# Editing a minibinder against a Pseudomonadota nucleotidyltransferase domain-containing protein

Target sequence: MDTGLSPQVVEKILTEFRKFPQLETAILYGSRALGTYKAGSDIDLSFLGKDLNQELVWKVSEALDDTLLPYVFDLSLLETIDNPDLKDHITRVGVVFYQREQHGCQPLTTRHEDS

Starting binder: NSEEEERRVKELIREILKLYREGKRLVARMRRLGIKTEEDARMARVLLKELEVAREQLLYLIKNHKAFAENAAVIKGFMEKLIGDMRALIAKNQ

Here is the predicted structure of the unmutated complex.
Amino acid sequence: MDTGLSPQVVEKILTEFRKFPQLETAILYGSRALGTYKAGSDIDLSFLGKDLNQELVWKVSEALDDTLLPYVFDLSLLETIDNPDLKDHITRVGVVFYQREQHGCQPLTTRHEDS
Amino acid sequence: NSEEEERRVKELIREILKLYREGKRLVARMRRLGIKTEEDARMARVLLKELEVAREQLLYLIKNHKAFAENAAVIKGFMEKLIGDMRALIAKNQ
Repeated sequence: MDTGLSPQVVEKILTEFRKFPQLETAILYGSRALGTYKAGSDIDLSFLGKDLNQELVWKVSEALDDTLLPYVFDLSLLETIDNPDLKDHITRVGVVFYQREQHGCQPLTTRHEDS
Repeated sequence: NSEEEERRVKELIREILKLYREGKRLVARMRRLGIKTEEDARMARVLLKELEVAREQLLYLIKNHKAFAENAAVIKGFMEKLIGDMRALIAKNQ
């Protein structure tokens, strides 16, 4: 996936996202997802999370500001987007930028001692 | 104290980034619509002057605030690109 963002920039962003357990998925859309970006294009992200709300999105925005990166972040909570065409567009053309690590990668305690 | 000084430097960097973002928006608008009037050109020159001041503030931070020198240097690189873009648009003025 070519977003036009250096690995160092991406890692700074992901480091902030990991601080918010309620942030489960960040979907990149817009020019950086389509590959039509310019160097200074916005970073358009839409968020998903069962316990995520707008106040937490504002806190994520504040955390990204603290990285002192020069990019403009356009952040939204996917479920609160009122424009159905935009919501459908993000779902169809967006790419997963961040996915929170879930329990699926953890070692399983054996529970099949029946075997 | 050291914590208050750190807070003041962070706020300065945030103001510089706010100005940087204003400059990027102006360049994007002018590329799309062109610089069509002398008023547009004058507005661009005013913002360019403010960006050049911000660049000097970044140089000051690089020299005098080691904790922020790397961040300031990265921002300065983006600022230099923006200043160059804005100068080119103003010079093209057609």

All structures and binding effects described here are computed, not measured.

## Design 1: R14->Y

Edits are made to the parent sequence, the best binder so far. The starting binder has no reliable pose on the target, so R14, in its first helix, has no known partners. Is R14->Y an upgrade for binding?

Prediction: No, it's a sideways move. Trading a positive charge for an aromatic ring leaves the pose unsettled, and the edit is dropped.

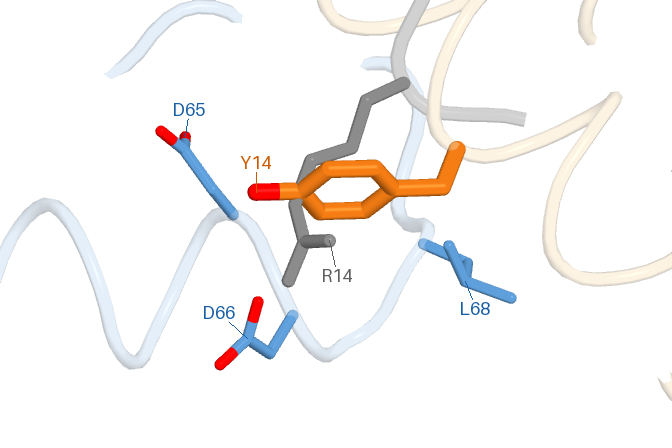
R14->Y near target D65, D66 and L68, with the old side chain gray, the new one orange and target residues blue. Throughout, dashed lines are the polar contacts of just the one model drawn; the description keeps to bonds found in a majority of the models.

## Design 2: Y20->H

Binder Y20, also in the first helix, has no established contacts. Would Y20->H be expected to raise or lower binding?

Prediction: Lower it, most likely. The smaller, more polar ring yields no dependable pose, so contacts cannot explain the decline. Y20 stays.

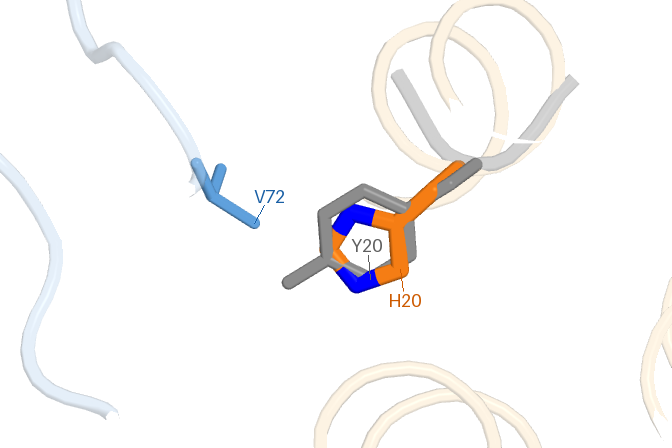
Y20->H near target V72, with the old binder overlaid on the new pose.

## Design 3: K24->Q

Binder K24 lies a helical turn further on, likewise without known partners. Is K24->Q a better binder, a worse one, or equivalent?

Prediction: Worse binder. The pose remains uncertain. Losing a positive charge may matter, but no contact shows this, and K24 is retained.

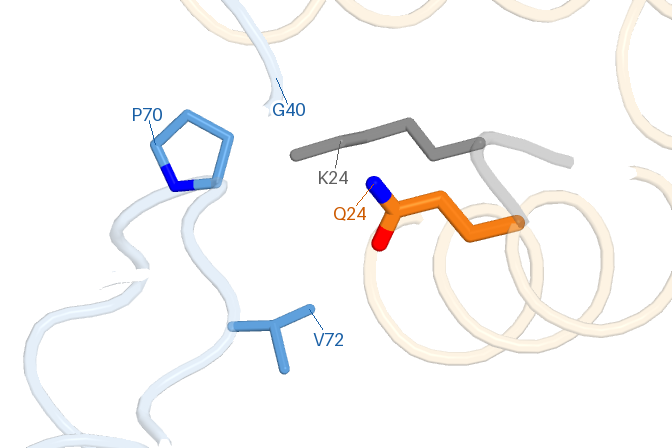
K24->Q near target G40, P70 and V72.

## Design 4: I13->P + L17->I

Binder I13 and L17 are hydrophobic neighbors on one face of the first helix, with no contacts yet assigned. Should I13->P + L17->I be considered a gain-of-binding variant?

Prediction: No, it loses binding. No clear pose emerges, and both edits are discarded. Proline lacks the backbone NH that a helix needs, which makes it a suspect, but the pairing prevents firm blame.

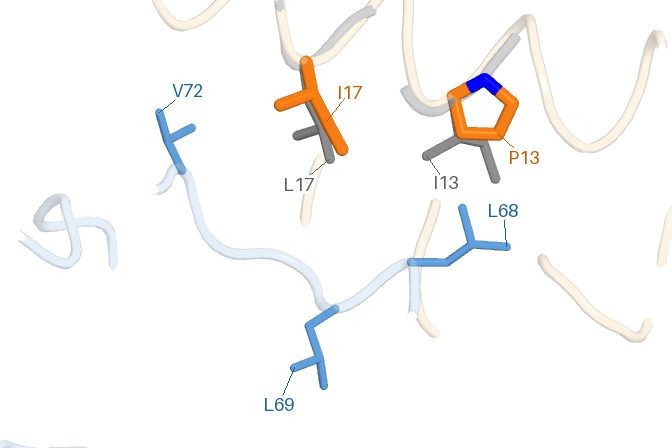
I13->P + L17->I near target L68, L69 and V72, with the old binder overlaid on the new pose.

## Design 5: I13->V

The parent sequence still offers no trustworthy view of what I13 touches. Is I13->V an upgrade?

Prediction: No, it's a sideways move. Valine is a shorter version of the same branched hydrophobe and leaves the pose unresolved. The edit is not kept.

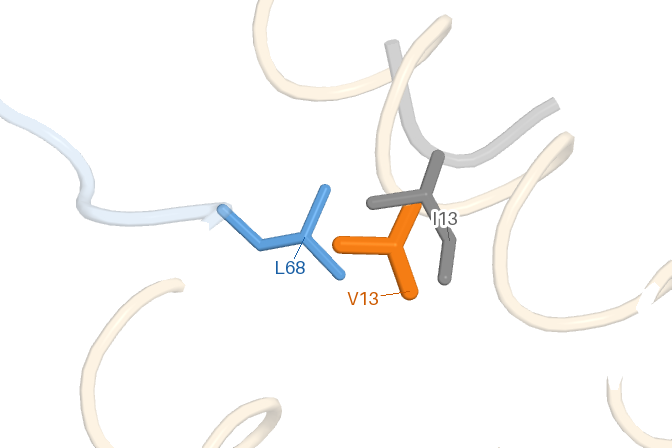
I13->V near target L68.

## Design 6: F78->W

Binder F78 sits in the third helix, its partners undetermined. Would F78->W be expected to raise or lower binding?

Prediction: Lower it, most likely. The larger ring produces no credible pose, leaving the cause unclear. F78 stays.

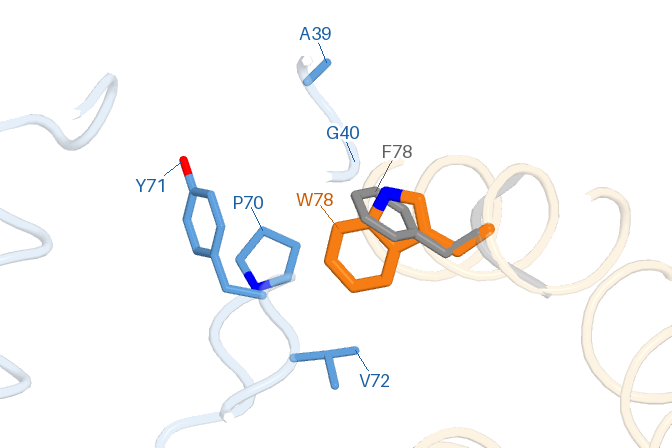
F78->W near target A39, G40, P70, Y71 and V72, with the old binder overlaid on the new pose.

## Design 7: K10->H

Binder K10 lies early in the first helix and has no defined contacts. Is K10->H a better binder, a worse one, or equivalent?

Prediction: Better binder, by a large margin. A well-defined pose appears, with H10 hydrogen-bonding to the backbone of target D66 and resting against target L68. Histidine probably suits this spot because its compact ring combines a polar group with a flat packing surface. This design becomes the parent sequence.

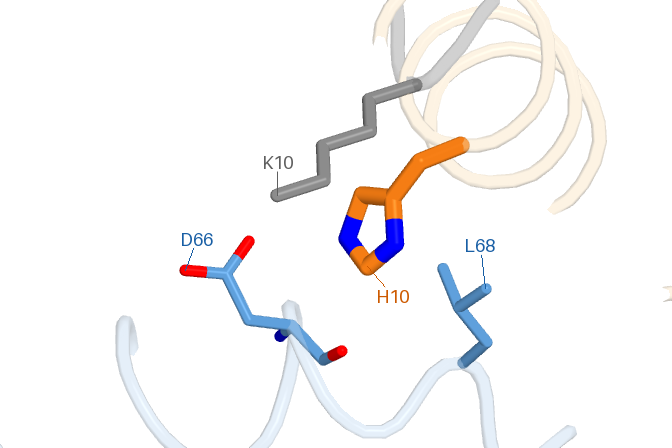
K10->H near target D66 and L68.

## Design 8: H10->Y + F78->L

Binder H10 engages the target's D66 backbone and L68, while binder F78 lies against target loop residues G40, P70 and Y71. Should H10->Y + F78->L be considered a gain-of-binding variant?

Prediction: No, it loses a great deal of binding. The pose becomes unreliable. Tyrosine may be unable to reproduce histidine's hydrogen bond, and leucine may cover the loops poorly, but their effects cannot be separated. Neither is kept.

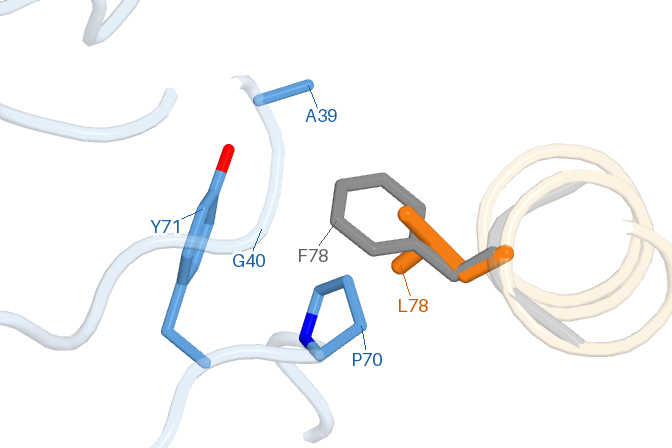
F78->L near target A39, G40, P70 and Y71, with the variant overlaid on the earlier design's pose.

## Design 9: F78->Y

This edit adds a hydroxyl to the binder ring that meets target G40, P70 and Y71. Is F78->Y an upgrade over the parent sequence?

Prediction: No, it's a large downgrade. Y78 still touches target G40 and P70 and forms a hydrogen bond to the P70 backbone, but it loses Y71. The hydroxyl may shift the ring out of its best packing position, a cost the new bond does not repay. F78 stays.

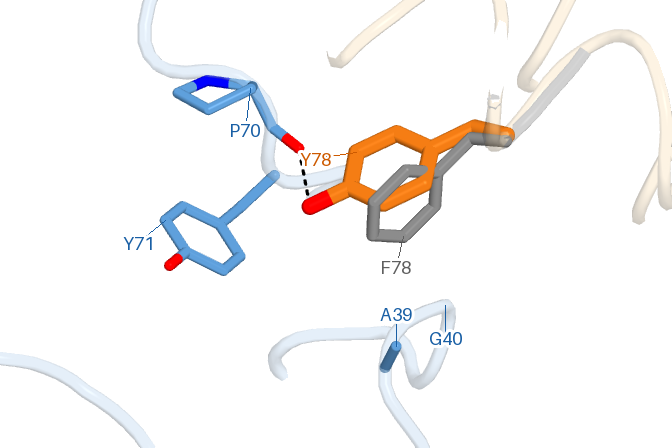
F78->Y near target A39, G40, P70 and Y71, with the old binder overlaid on the new pose.

## Design 10: R14->Y

With H10 present, binder R14 forms salt bridges to target E62 and D66 and also packs against D66. Would R14->Y now be expected to raise or lower binding?

Prediction: Lower it sharply, most likely. The binder no longer docks convincingly, presumably because tyrosine cannot pair with the acidic patch. The same edit may have looked harmless in design 1 because there was no settled interface to lose. It is dropped again.

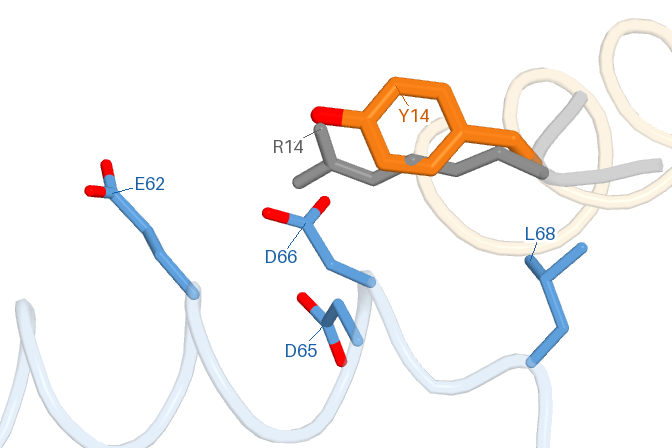
R14->Y near target E62, D65, D66 and L68.

## Design 11: R14->E

This edit reverses the charge of binder R14, the partner of target E62 and D66. Is R14->E a better binder, a worse one, or equivalent?

Prediction: A much worse binder. No dependable pose remains. Glutamate would put a negative charge beside the target's carboxylates, probably turning attraction into repulsion. The parent sequence stands.

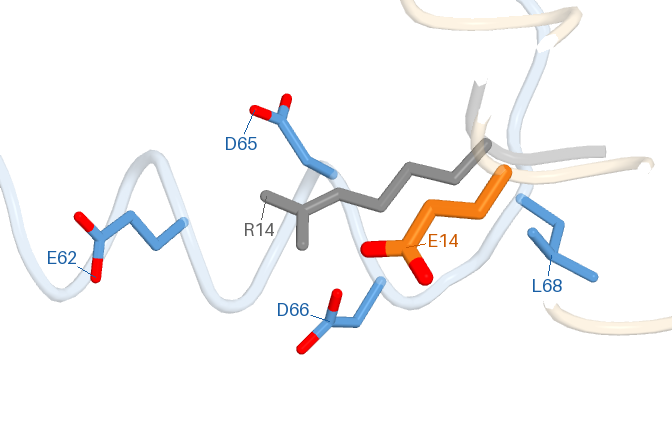
R14->E near target E62, D65, D66 and L68.

## Design 12: R14->F + F78->W

Binder R14 pairs with target E62 and D66, and binder F78 covers target G40, P70 and Y71. Should R14->F + F78->W be considered a gain-of-binding variant?

Prediction: No, it loses binding heavily. The pose is again uncertain. Phenylalanine cannot form salt bridges and tryptophan may be too bulky for the loops, so either or both could be responsible. Both are discarded.

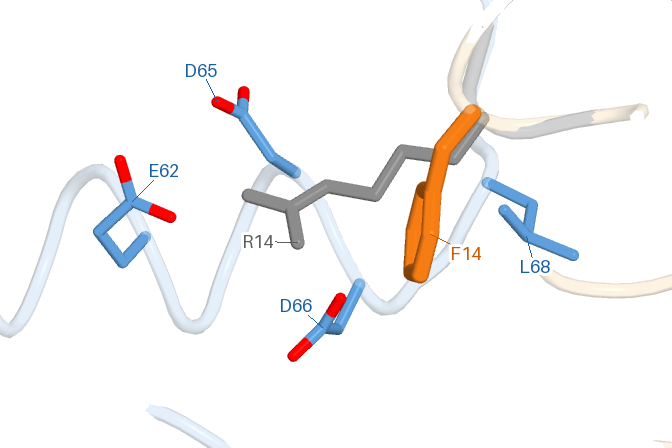
R14->F near target E62, D65, D66 and L68, with the variant overlaid on the earlier design's pose.

## Design 13: L17->I

Binder L17 nestles against target L68 and P70. Is L17->I an upgrade over the parent sequence?

Prediction: No, it's a sideways move. I17 keeps those partners and adds target L69, while binder K24 gains a salt bridge to target D42. Either hydrophobe seems to fit, and the added contacts bring no clear predicted benefit. The edit is not carried forward.

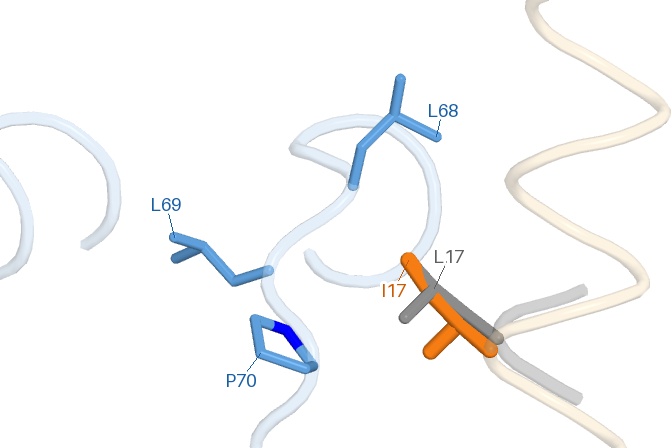
L17->I near target L68, L69 and P70.

## Design 14: I13->L

Binder I13 leans on target L68. Would I13->L be expected to raise or lower binding?

Prediction: Raise it, most likely. L13 touches the same residue, so a change of partners does not explain the gain. Leucine branches farther from the backbone and favors helices more than isoleucine does, which may improve the fit or steady the helix. This design becomes the parent sequence.

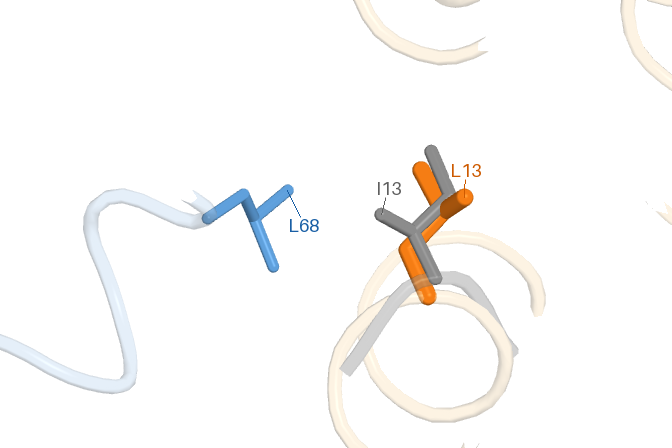
I13->L near target L68.

## Design 15: R14->K + L17->I

Binder R14 now forms salt bridges with target E62, D65 and D66 and packs against D66 and L68. Binder L17 touches target L68 and P70. Is R14->K + L17->I a better binder, a worse one, or equivalent?

Prediction: Better binder. K14 keeps the salt bridge to target D66 and lies along D65, while I17 retains leucine's partners. Elsewhere, binder K24 pairs with target D42, and binder loop residue F68 meets target L68.

Lysine preserves the positive charge and may let the helix settle more favorably. L17->I alone made little difference, but that was before L13 was present, so neither edit can take sole credit. Both enter the parent sequence.

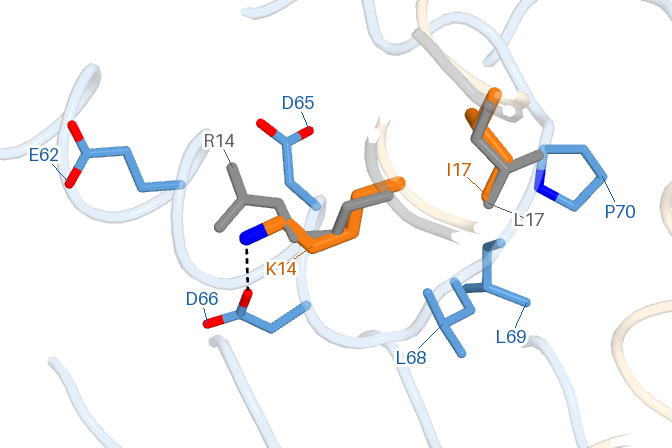
R14->K + L17->I near target E62, D65, D66, L68, L69 and P70.

## Design 16: F78->Y

In the updated parent sequence, F78 still rests on target G40, P70 and Y71. Should F78->Y be considered a gain-of-binding variant here?

Prediction: No, it loses substantial binding. Y78 again gives up target Y71, this time without a new hydrogen bond. Binder I17, K24 and F68 lose their contacts with target P70, D42 and L68, respectively, although binder K14 picks up target L68 and K24 picks up V72. The hydroxyl appears to disturb how the whole binder sits, and F78 stays.

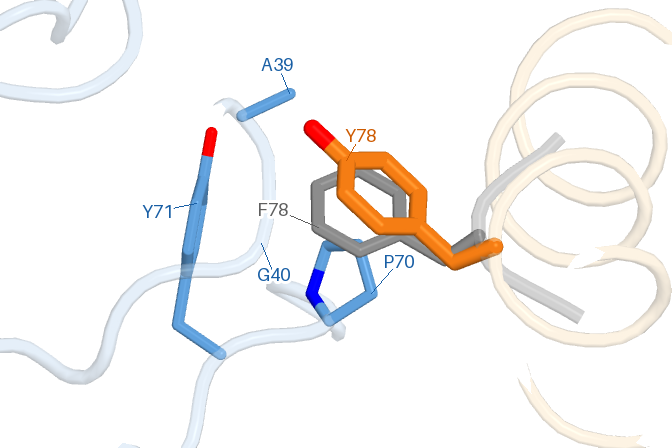
F78->Y near target A39, G40, P70 and Y71.

## Design 17: R21->F

Binder R21, in the first helix, forms a salt bridge with target D65, hydrogen-bonds to the backbone of target L69 and Y71, and packs against V72. Is R21->F an upgrade?

Prediction: No, it's a severe downgrade. The binder loses its defined pose. Phenylalanine offers packing surface but no charge or side-chain hydrogen bonds, so it probably removes an anchor linking the target's helix and loop. R21 is retained.

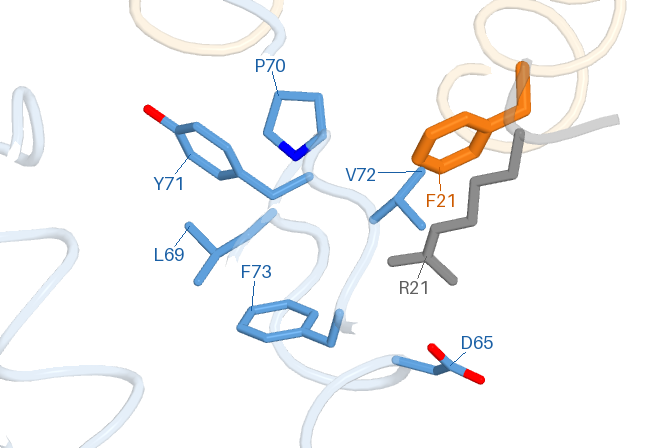
R21->F near target D65, L69, P70, Y71, V72 and F73.

## Design 18: F78->M

This edit puts a flexible hydrophobic chain in place of the binder ring on target G40, P70 and Y71. Would F78->M be expected to raise or lower binding?

Prediction: Lower it greatly, most likely. M78 holds target P70 and Y71 but misses G40. Binder I75 gains target P70, while binder N71 loses target L68. Hydrophobicity alone seems insufficient, and phenylalanine's flat shape may be what spans both loops. The edit is dropped.

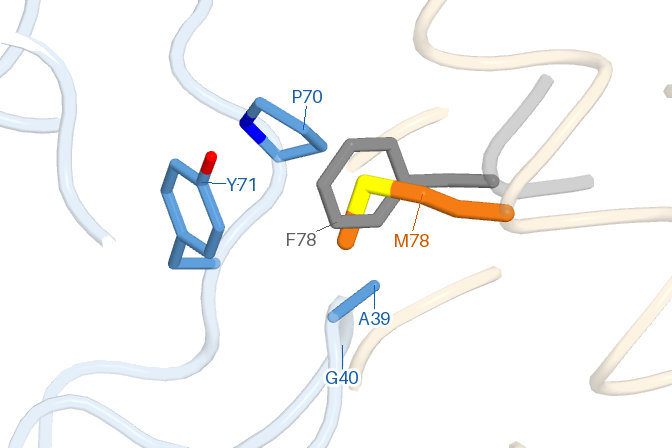
F78->M near target A39, G40, P70 and Y71.

## Design 19: L13->M + F68->H

Binder L13 and binder F68 both press against target L68. Is L13->M + F68->H a better binder, a worse one, or equivalent?

Prediction: Worse binder. M13 still touches target L68, but H68 makes no consistent contact. Binder H10 loses its hydrogen bond to target D66, I17 loses target P70, and N71 loses target L68, while binder K14 and K24 gain target L68 and V72, respectively. A looser, more polar cover over target L68 may be the cause, though neither edit is isolated. Neither is kept.

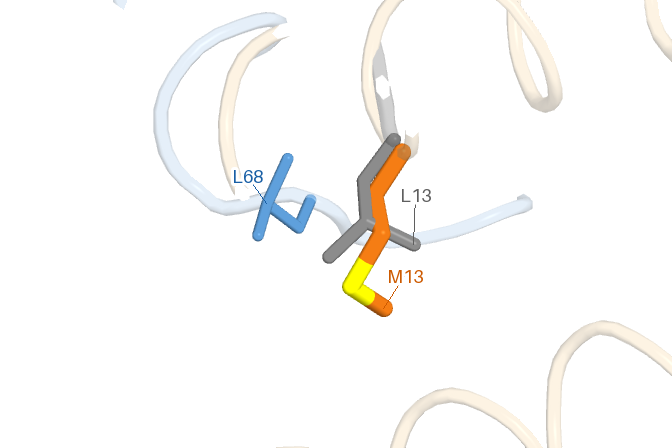
L13->M near target L68.

## The best design overall

Design 15 carries K10->H + I13->L + R14->K + L17->I. It has a confidently modelled interface and is predicted to bind far better than the starting binder.

Final binder: NSEEEERRVHELLKEIIKLYREGKRLVARMRRLGIKTEEDARMARVLLKELEVAREQLLYLIKNHKAFAENAAVIKGFMEKLIGDMRALIAKNQ

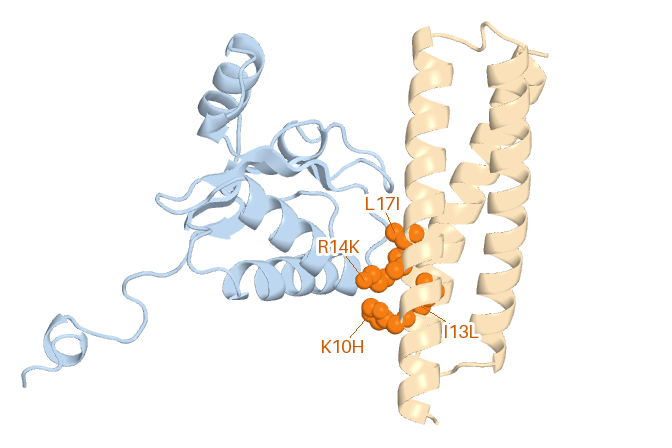
The final complex, with the target pale blue, the binder pale orange and side chains that differ from the start as orange spheres.

## What this target wants from a binder

The predictions favor hydrophobic cover over target L68 and P70. Binder L13, I17 and F68, together with N71, surround L68, while binder I17, V74 and F78 meet P70. Leucine does best among the residues tried at binder position 13, and position 17 accepts leucine or isoleucine. Position 78 favors phenylalanine, which spans target G40, P70 and Y71.

Around this patch, the predictions favor polar and positive side chains. Histidine at binder position 10, the edit that first brings a defined pose, hydrogen-bonds to the target's D66 backbone. Lysine or arginine at 14 pairs with the acidic helix around D66. Arginine at 21 joins target D65 to the L69 and Y71 backbone, and lysine at 24 reaches target D42 and the G40 backbone.

The predictions argue against aromatic or acidic residues at binder position 14, phenylalanine at 21, and tyrosine, methionine or tryptophan at 78. Histidine at 20 and glutamine at 24 also fare worse, though only tested before a pose was defined. Proline at 13, tyrosine at 10, leucine at 78, methionine at 13 and histidine at 68 appear only in unfavorable pairs, so the case against each is less certain.